The starting design was a 114-residue nanobody, modelled against a sce7726 family protein from Pseudomonadota, or possibly one domain of it.

Target: MRKTKIDSSTADMEIRSALHKKIIKNHQKGNDTLIINELGLAHGRNRIDVAVLDKHIHGYEIKSSKDTLARLSGQLNEYKKSLQKLTIVTAENHLAEILNNTPVWCGVTLAIKGPRGGITFKTIRRALLNPSADAFSIAHLLWRNETLQILKNNGINGHDLSGARKSLYLKLVDLLTINELVSNIKLYFRAREDWRVDLQPFENDD

Starting design: QVQLVESGGGLVQAGGSLRLSCAASGSSVSTLGLGWYRQAPGKQRELVAAILVGVPSVYADSVKGRFTLSRDNAKNTVYLQMNSLKPEDTAVYYCNVLEDPRYWGQGTQVTVSS

Modelled complex:
């Protein structure tokens, strides 16, 4: 494959690097921000390119000039369940199609390669809170043992802690507000020693 | 708070032209990313053209080469020039801010007869 595309296209790796630098710089001032690469959603059926956990779970999906948008509809269906905010970071060639095929709450950011080769970003559509965010789907970010510990910490006794992972998530979302759930997810994600390897590109968690 | 009012719709024969206007108040069109959207009966609203700040305008494939955006800062208005109109362009056309397109006006009806 030749990397000599000249039409203002930007390779996925350049956009990822610039996005990480911008996110890290903007959030380094607060010690309460967690940045996760390739976060698995729906027990690894989908992965979001970058997740930023601050007050909300905010996913960033990168669409470089080399990507197709064939998977976008399916990706959006999964992302809208597990993310409170979503931003598509796109090269110019996809901008019209992305704006047309994403909900109004979904942010759209244009990645622009400048004359000196650096990547800058321009917000085209602001990310809003996802009205369809589903606390049950968000709970699936937690491992079973983490879910058990949260239930115990919130006064659920041992008799109610038996059962399949699905029933535990249901108890958890019945107990906690979505904000409390996100706070607990951040806590346990910080406690993981190697959170990148707990999910594979395929369905290890199922 | 920006207010946007669409106008310029009407009935036109296929192959004809119309110019739609999006008049803004409460903010300058020179600082706004604005989109023209359309909705035909029974279809979802779709973006057809967007005028951006500091970057080239974008167009849906179905209208490229036929539709052109422009900005008149003195009148605080964005225009959508629609040429070579087809019956498939029949829709209510809306103007909205790209950054936060949650609220919609009445739109302007464009009807293209065969």
């Amino acid at each position: 494959m030749r990397k000599t595309k000249i039409d203002s296209s930007t390779a996925d790796m350049e956009i990822r690097s610039a996005l990480h630098k911008k996110i890290i710089k903007n959030h380094q001032k607060g010690n309460d921000t967690l940045i996760i690469n390739e976060l698995g959603l729906a027990h690894g059926r989908n992965r979001i390119d970058v997740a930023v956990l601050d007050k909300h779970i905010h996913g960033y999906e990168i669409k470089s000039s080399k990507d197709t948008l064939a998977r976008l509809s399916g990706q959006l269906n999964e992302y809208k369940k597990s993310l409170q905010k979503l931003t598509i970071v796109t090269a110019e060639n996809h901008l019209a199609e992305i704006l047309n095929n994403t909900p109004v709450w979904c942010g759209v950011t244009l990645a622009i390669k400048g004359p000196r080769g650096g990547i800058t970003f321009k917000t085209i559509r602001r990310a809003l809170l996802n009205p369809s965010a589903d606390a049950f789907s968000i709970a699936h970010l937690l491992w079973r043992n983490e879910t058990l510990q949260i239930l115990k910490n919130n006064g659920i006794n041992g008799h109610d802690l038996s059962g399949a992972r699905k029933s535990l998530y249901l108890k958890l979302v019945d107990l906690l507000t979505i904000n409390e759930l996100v706070s607990n997810i951040k806590l346990y994600f910080r406690a993981r020693e190697d959170w990148r390897v707990d999910l594979q590109p395929f369905e290890n968690d199922d | 708070q920006v207010q946007l009012v669409e106008s310029g719709g009407g009935l036109v024969q296929a192959g004809g032209s119309l110019r739609l206007s999006c008049a803004a108040s409460g903010s300058s069109v020179s600082t706004l990313g604005l989109g023209w959207y359309r909705q035909a009966p029974g279809k979802q609203r779709e973006l057809v053209a967007a005028i951006l700040v500091g970057v080239p305008s974008v167009y849906a494939d179905s209208v490229k080469g036929r539709f052109t955006l422009s900005r008149d800062n003195a009148k605080n208005t964005v225009y959508l020039q629609m040429n070579s109109l087809k019956p498939e362009d029949t829709a209510v056309y809306y103007c909205n801010v790209l950054e936060d397109p949650r609220y919609w006006g009445q739109g302007t009806q464009v009807t293209v007869s065969s």

Residues are numbered sequentially along each chain, not by an antibody scheme. The binder sat across a helical patch and a neighbouring strand of the target. On the helical side, framework L47 packed against target L99 and made a backbone hydrogen bond to target N100, while V58 of CDR2 rested on target A96. Along the strand, binder L52 and L98 met target I124, and binder V53 made a backbone hydrogen bond to target K122. Binder residues 99 to 102, in CDR3, engaged target V104, I124, R125, R126 and L128. All structures and binding outcomes described here were computed, and none was measured.

## Step 1: V58M

Binder V58, which packed against target A96, was replaced by methionine. The variant was predicted to bind far worse than the start and was dropped. It could not be placed reliably on the target, perhaps because the longer side chain did not fit so close to the helix.

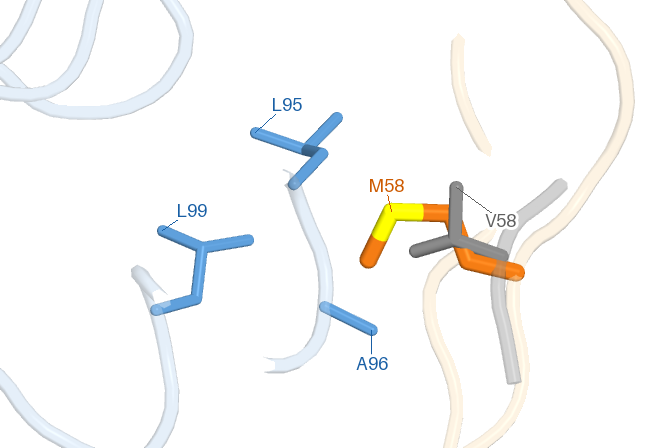
V58M is shown near target L95, A96 and L99, with the old side chain gray, the new one orange and target residues blue. In every panel, a dashed line is a polar contact in that particular model; the text follows the consensus of the predictions, so the two can differ.

## Step 2: E99I

In CDR3, E99 became isoleucine. The glutamate had paired its backbone with those of target I124 and R126. This replacement was predicted to be beneficial and gave the best design so far. Isoleucine kept the backbone hydrogen bonds and added packing against target T123, R125 and R126. Their side chains have nonpolar portions, and covering these probably accounted for the gain.

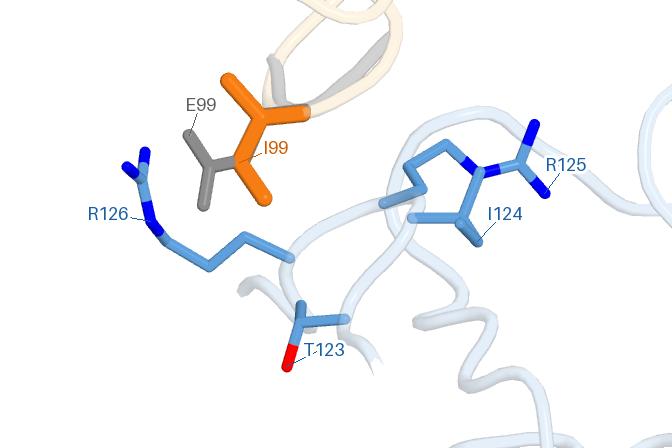
E99I is shown with target T123, I124, R125 and R126.

## Step 3: V53P and R102V

Proline replaced binder V53, the backbone partner of target K122, and valine replaced binder R102, which lay against target L128. The pair ranked far worse and was discarded. No dependable pose emerged. Proline lacks an amide hydrogen and could have disrupted the backbone pairing, but neither replacement was tested alone.

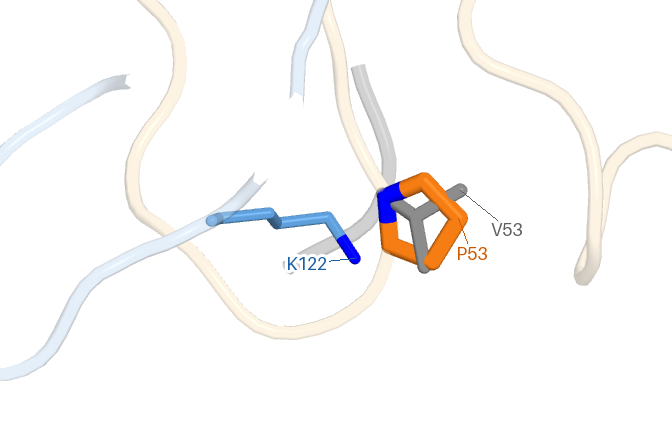
V53P is shown beside target K122.

## Step 4: L98Y and R102I

Two CDR3 residues changed together: L98, in contact with target I124, became tyrosine, and R102, in contact with target L128, became isoleucine. The variant scored far below the best design so far and was set aside. Its position on the target was uncertain. An aromatic ring may have crowded the strand, although losing the arginine could also have mattered.

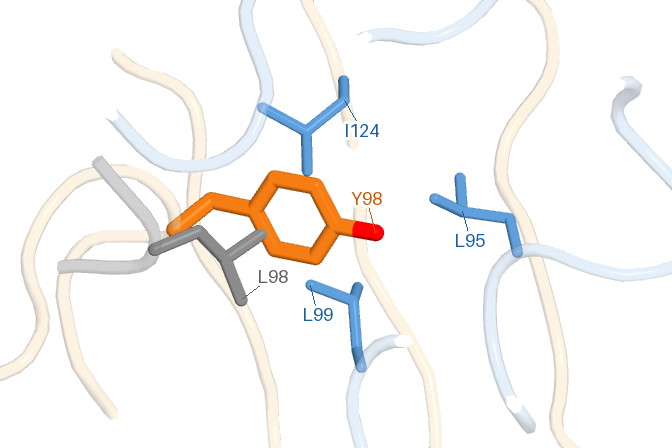
L98Y is shown with target L95, L99 and I124.

## Step 5: L98D

Aspartate alone was substituted for binder L98, the leucine against target I124. The change was predicted to be strongly deleterious, so leucine stayed. The complex had no well-defined arrangement. Aspartate probably gave up a hydrophobic contact while bringing a charge into nonpolar surroundings.

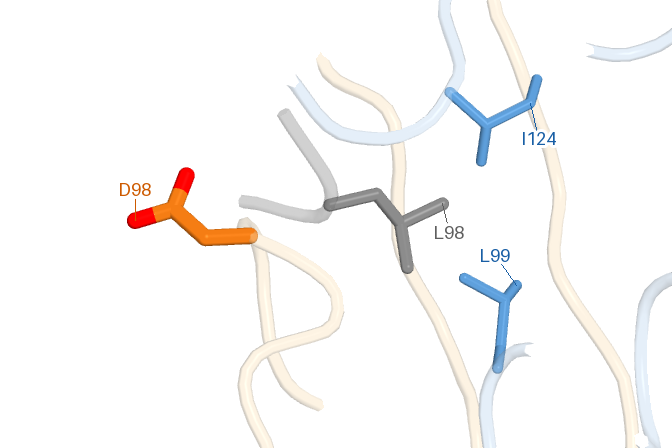
L98D is shown near target L99 and I124.

## Step 6: L52I

In CDR2, L52, another residue packed against target I124, was exchanged for isoleucine. The variant ranked better and became the best design so far. I52 retained that contact and also reached target K122. Since the two isomers are equal in size, branching nearer the backbone probably gave a better fit to the strand.

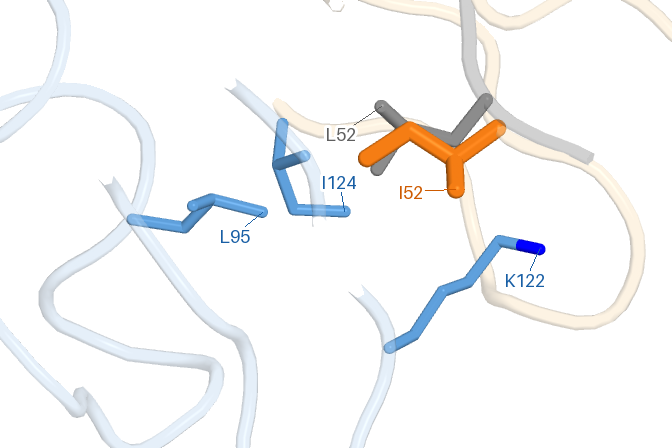
L52I is shown with target L95, K122 and I124.

## Step 7: I52V and D100P

Binder I52, lying against target K122 and I124, was shortened to valine. Binder D100, which in this model only grazed target R126 and L128, became proline. Together they were predicted to be very harmful, and neither was kept. No convincing pose was found. Reduced packing or a constrained CDR3 backbone could each have been responsible.

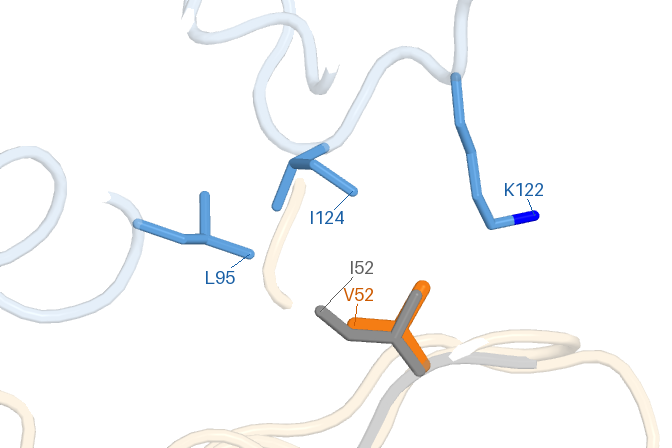
I52V is shown with target L95, K122 and I124, with the variant laid onto the earlier design's pose.

## Step 8: R102Y

Tyrosine took the place of binder R102, which packed against target L128. The variant was predicted to bind worse, and arginine was retained. The ring still met L128 and also touched target V104, so the contacts did not explain the decline.

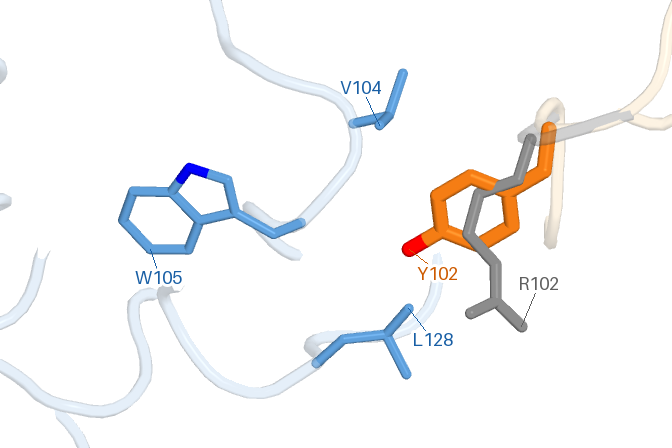
R102Y is shown near target V104, W105 and L128.

## Step 9: I99L

Binder I99 was changed to leucine. It had packed against target T123, R125 and R126 and formed backbone hydrogen bonds with target I124 and R126. The variant ranked far worse and was not carried forward. Leucine made all the same contacts, although binder R102 lost its hold on target L128. A subtle rearrangement of CDR3 was possible, but the contacts hardly accounted for so large an effect.

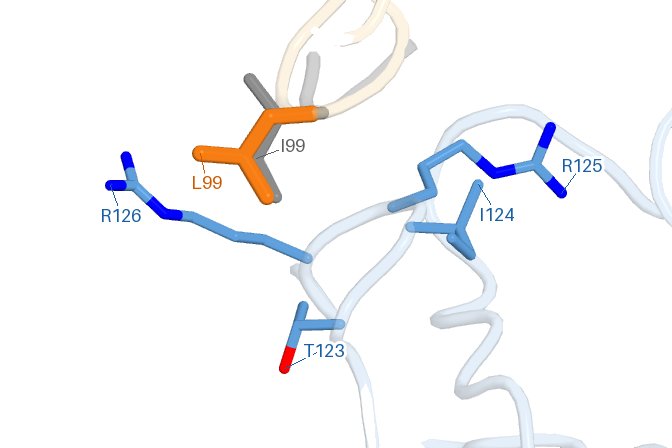
I99L is shown with target T123, I124, R125 and R126.

## Step 10: G33D

G33 in CDR1, which had no consistent contact with the target, was replaced by aspartate. The replacement was predicted to be helpful and joined I52 and I99 in the best design so far. D33 formed a salt bridge with target K122. The likely benefit was a negative partner for this lysine, supplied from a position that had lacked a side chain.

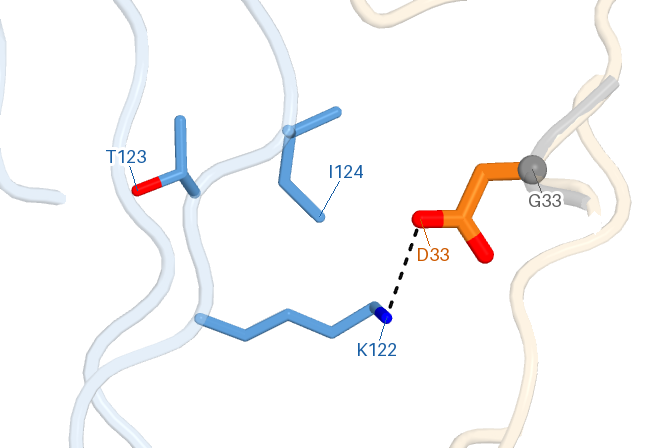
G33D is shown with target K122, T123 and I124.

## Step 11: D100G

Binder D100, by then forming a salt bridge with target R126, became glycine. This variant scored far below the best design so far and was abandoned. It adopted no reliable pose. Removing the side chain eliminated the charge pair and may also have loosened CDR3.

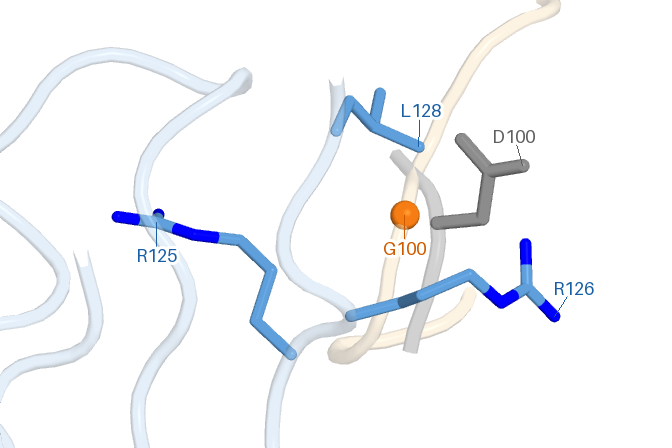
D100G is shown near target R125, R126 and L128, with the variant laid onto the earlier design's pose.

## Step 12: V58T

Threonine, similar in shape to valine but polar, replaced binder V58 against target A96. Binding was predicted to be far worse, and valine remained. T58 formed a hydrogen bond to the backbone of target E92 and packed against target L95, and the pose shifted.

Binder L47 traded target L99 for A96, binder I52 traded target K122 for L110, and binder V55 lost L110. Binder D61 also approached target E97, a like charge. Together with the methionine result, this suggested that position 58 suited a side chain both small and nonpolar.

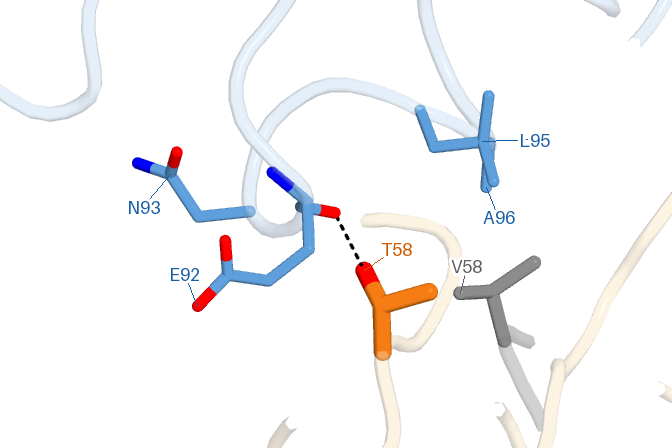
V58T is shown with target E92, N93, L95 and A96.

## Step 13: P56S and I99R

Binder P56, in marginal contact with target E92, became serine. Binder I99, packed against target T123, R125 and R126 and backbone-paired with target I124 and R126, became arginine. The combination ranked better, and both replacements entered the best design so far.

S56 made no lasting contact, and R99 kept only the packing against T123. The pose shifted, so that binder D33 packed against target K122, binder L47 against target A96 and binder I52 against target L110. Binder V55 left target L110, and binder V58 left A96. Binder D100 lost its salt bridge but now provided the backbone pairing with I124 and R126. The gain may have come from this reseating, and it could not be assigned to either replacement alone.

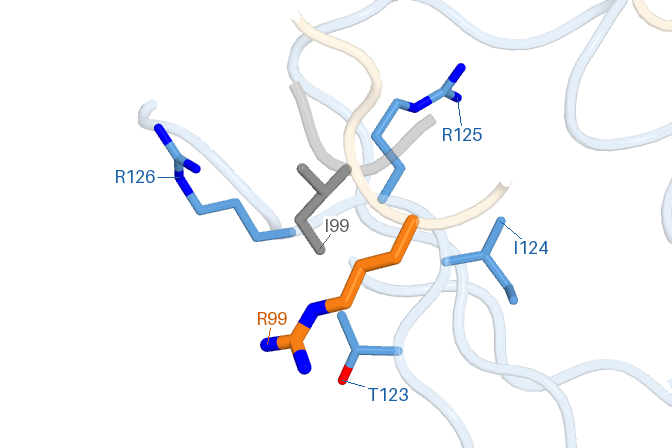
I99R is shown with target T123, I124, R125 and R126.

## Step 14: Y59S

In CDR2, Y59, which only brushed target A96, was reduced to serine. The change was predicted to be neutral and was not adopted. Serine was just as loosely associated with A96, suggesting that the ring had contributed little to the interface.

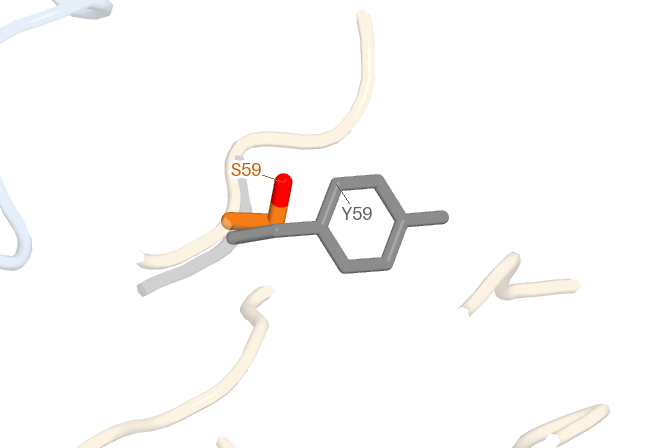
Y59S is shown, with no target residue close enough to be drawn.

## Step 15: D100Q

Glutamine replaced binder D100, which packed against target R125 and R126 and formed hydrogen bonds to the backbones of target I124 and R126. The replacement was predicted to be strongly deleterious, so aspartate was kept. The binder could not be positioned with confidence. As with glycine, the loss suggested that a short, acidic side chain helped seat CDR3 beside the two arginines.

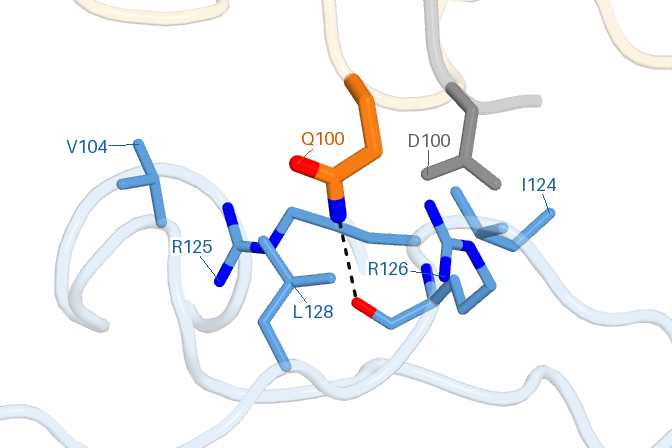
D100Q is shown with target V104, I124, R125, R126 and L128.

## Step 16: Y59I

Binder Y59, at the edge of contact with target A96, was changed to isoleucine. The variant ranked worse and was rejected. I59 had no stable contact, and the pose moved, undoing the packing gained by binder D33, L47 and I52 in step 13. Binder I52, V55 and V58 returned to target I124, L110 and A96, respectively. Because serine was tolerated, the cause was probably an indirect effect of the branched side chain on CDR2 rather than loss of the ring.

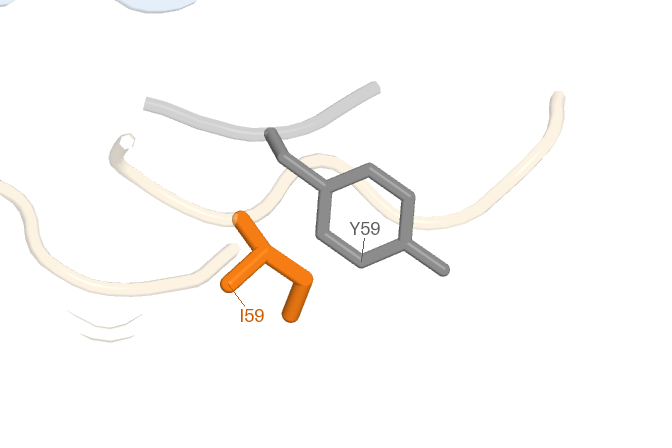
Y59I is shown, with no target residue close enough to be drawn.

## Final design and target preferences

The best design overall came from step 13 and differed from the start by G33D, L52I, P56S and E99R. It ranked far better than the start, and its interface was predicted with confidence.

Final design: QVQLVESGGGLVQAGGSLRLSCAASGSSVSTLDLGWYRQAPGKQRELVAAIIVGVSSVYADSVKGRFTLSRDNAKNTVYLQMNSLKPEDTAVYYCNVLRDPRYWGQGTQVTVSS

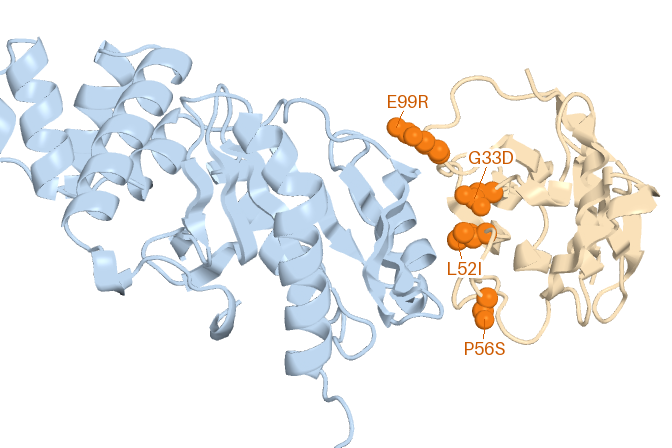
The whole final complex is shown with the target pale blue, the binder pale orange and the side chains that differ from the start as orange spheres.

The predictions favored a binder that paired its backbone with the target strand from K122 to R126, finally through binder V53 and D100, and placed acidic side chains beside its basic residues. Binder D33 formed a salt bridge with target K122, and binder D100 lay against target R125 and R126.

Aliphatic residues carried much of the rest. Binder L98 covered target I124, and binder I52 met target L110 and K122. Binder L47 lay on target A96 and L99, binder V55 on target E92 and I112, and binder V58 on target E92. Position 99 packed against target T123 as isoleucine or, alongside S56, as arginine. Position 59 tolerated serine, and position 102 preferred arginine to tyrosine, although like charges remained close between binder R102 and target R126, and between binder D61 and target E97.

The predictions argued against a longer or polar residue at binder position 58, isoleucine at 59, aspartate at 98, leucine at 99, and glycine or glutamine at 100. Proline at 53 or 100 and tyrosine at 98 were also suspect, though they were only tested in pairs.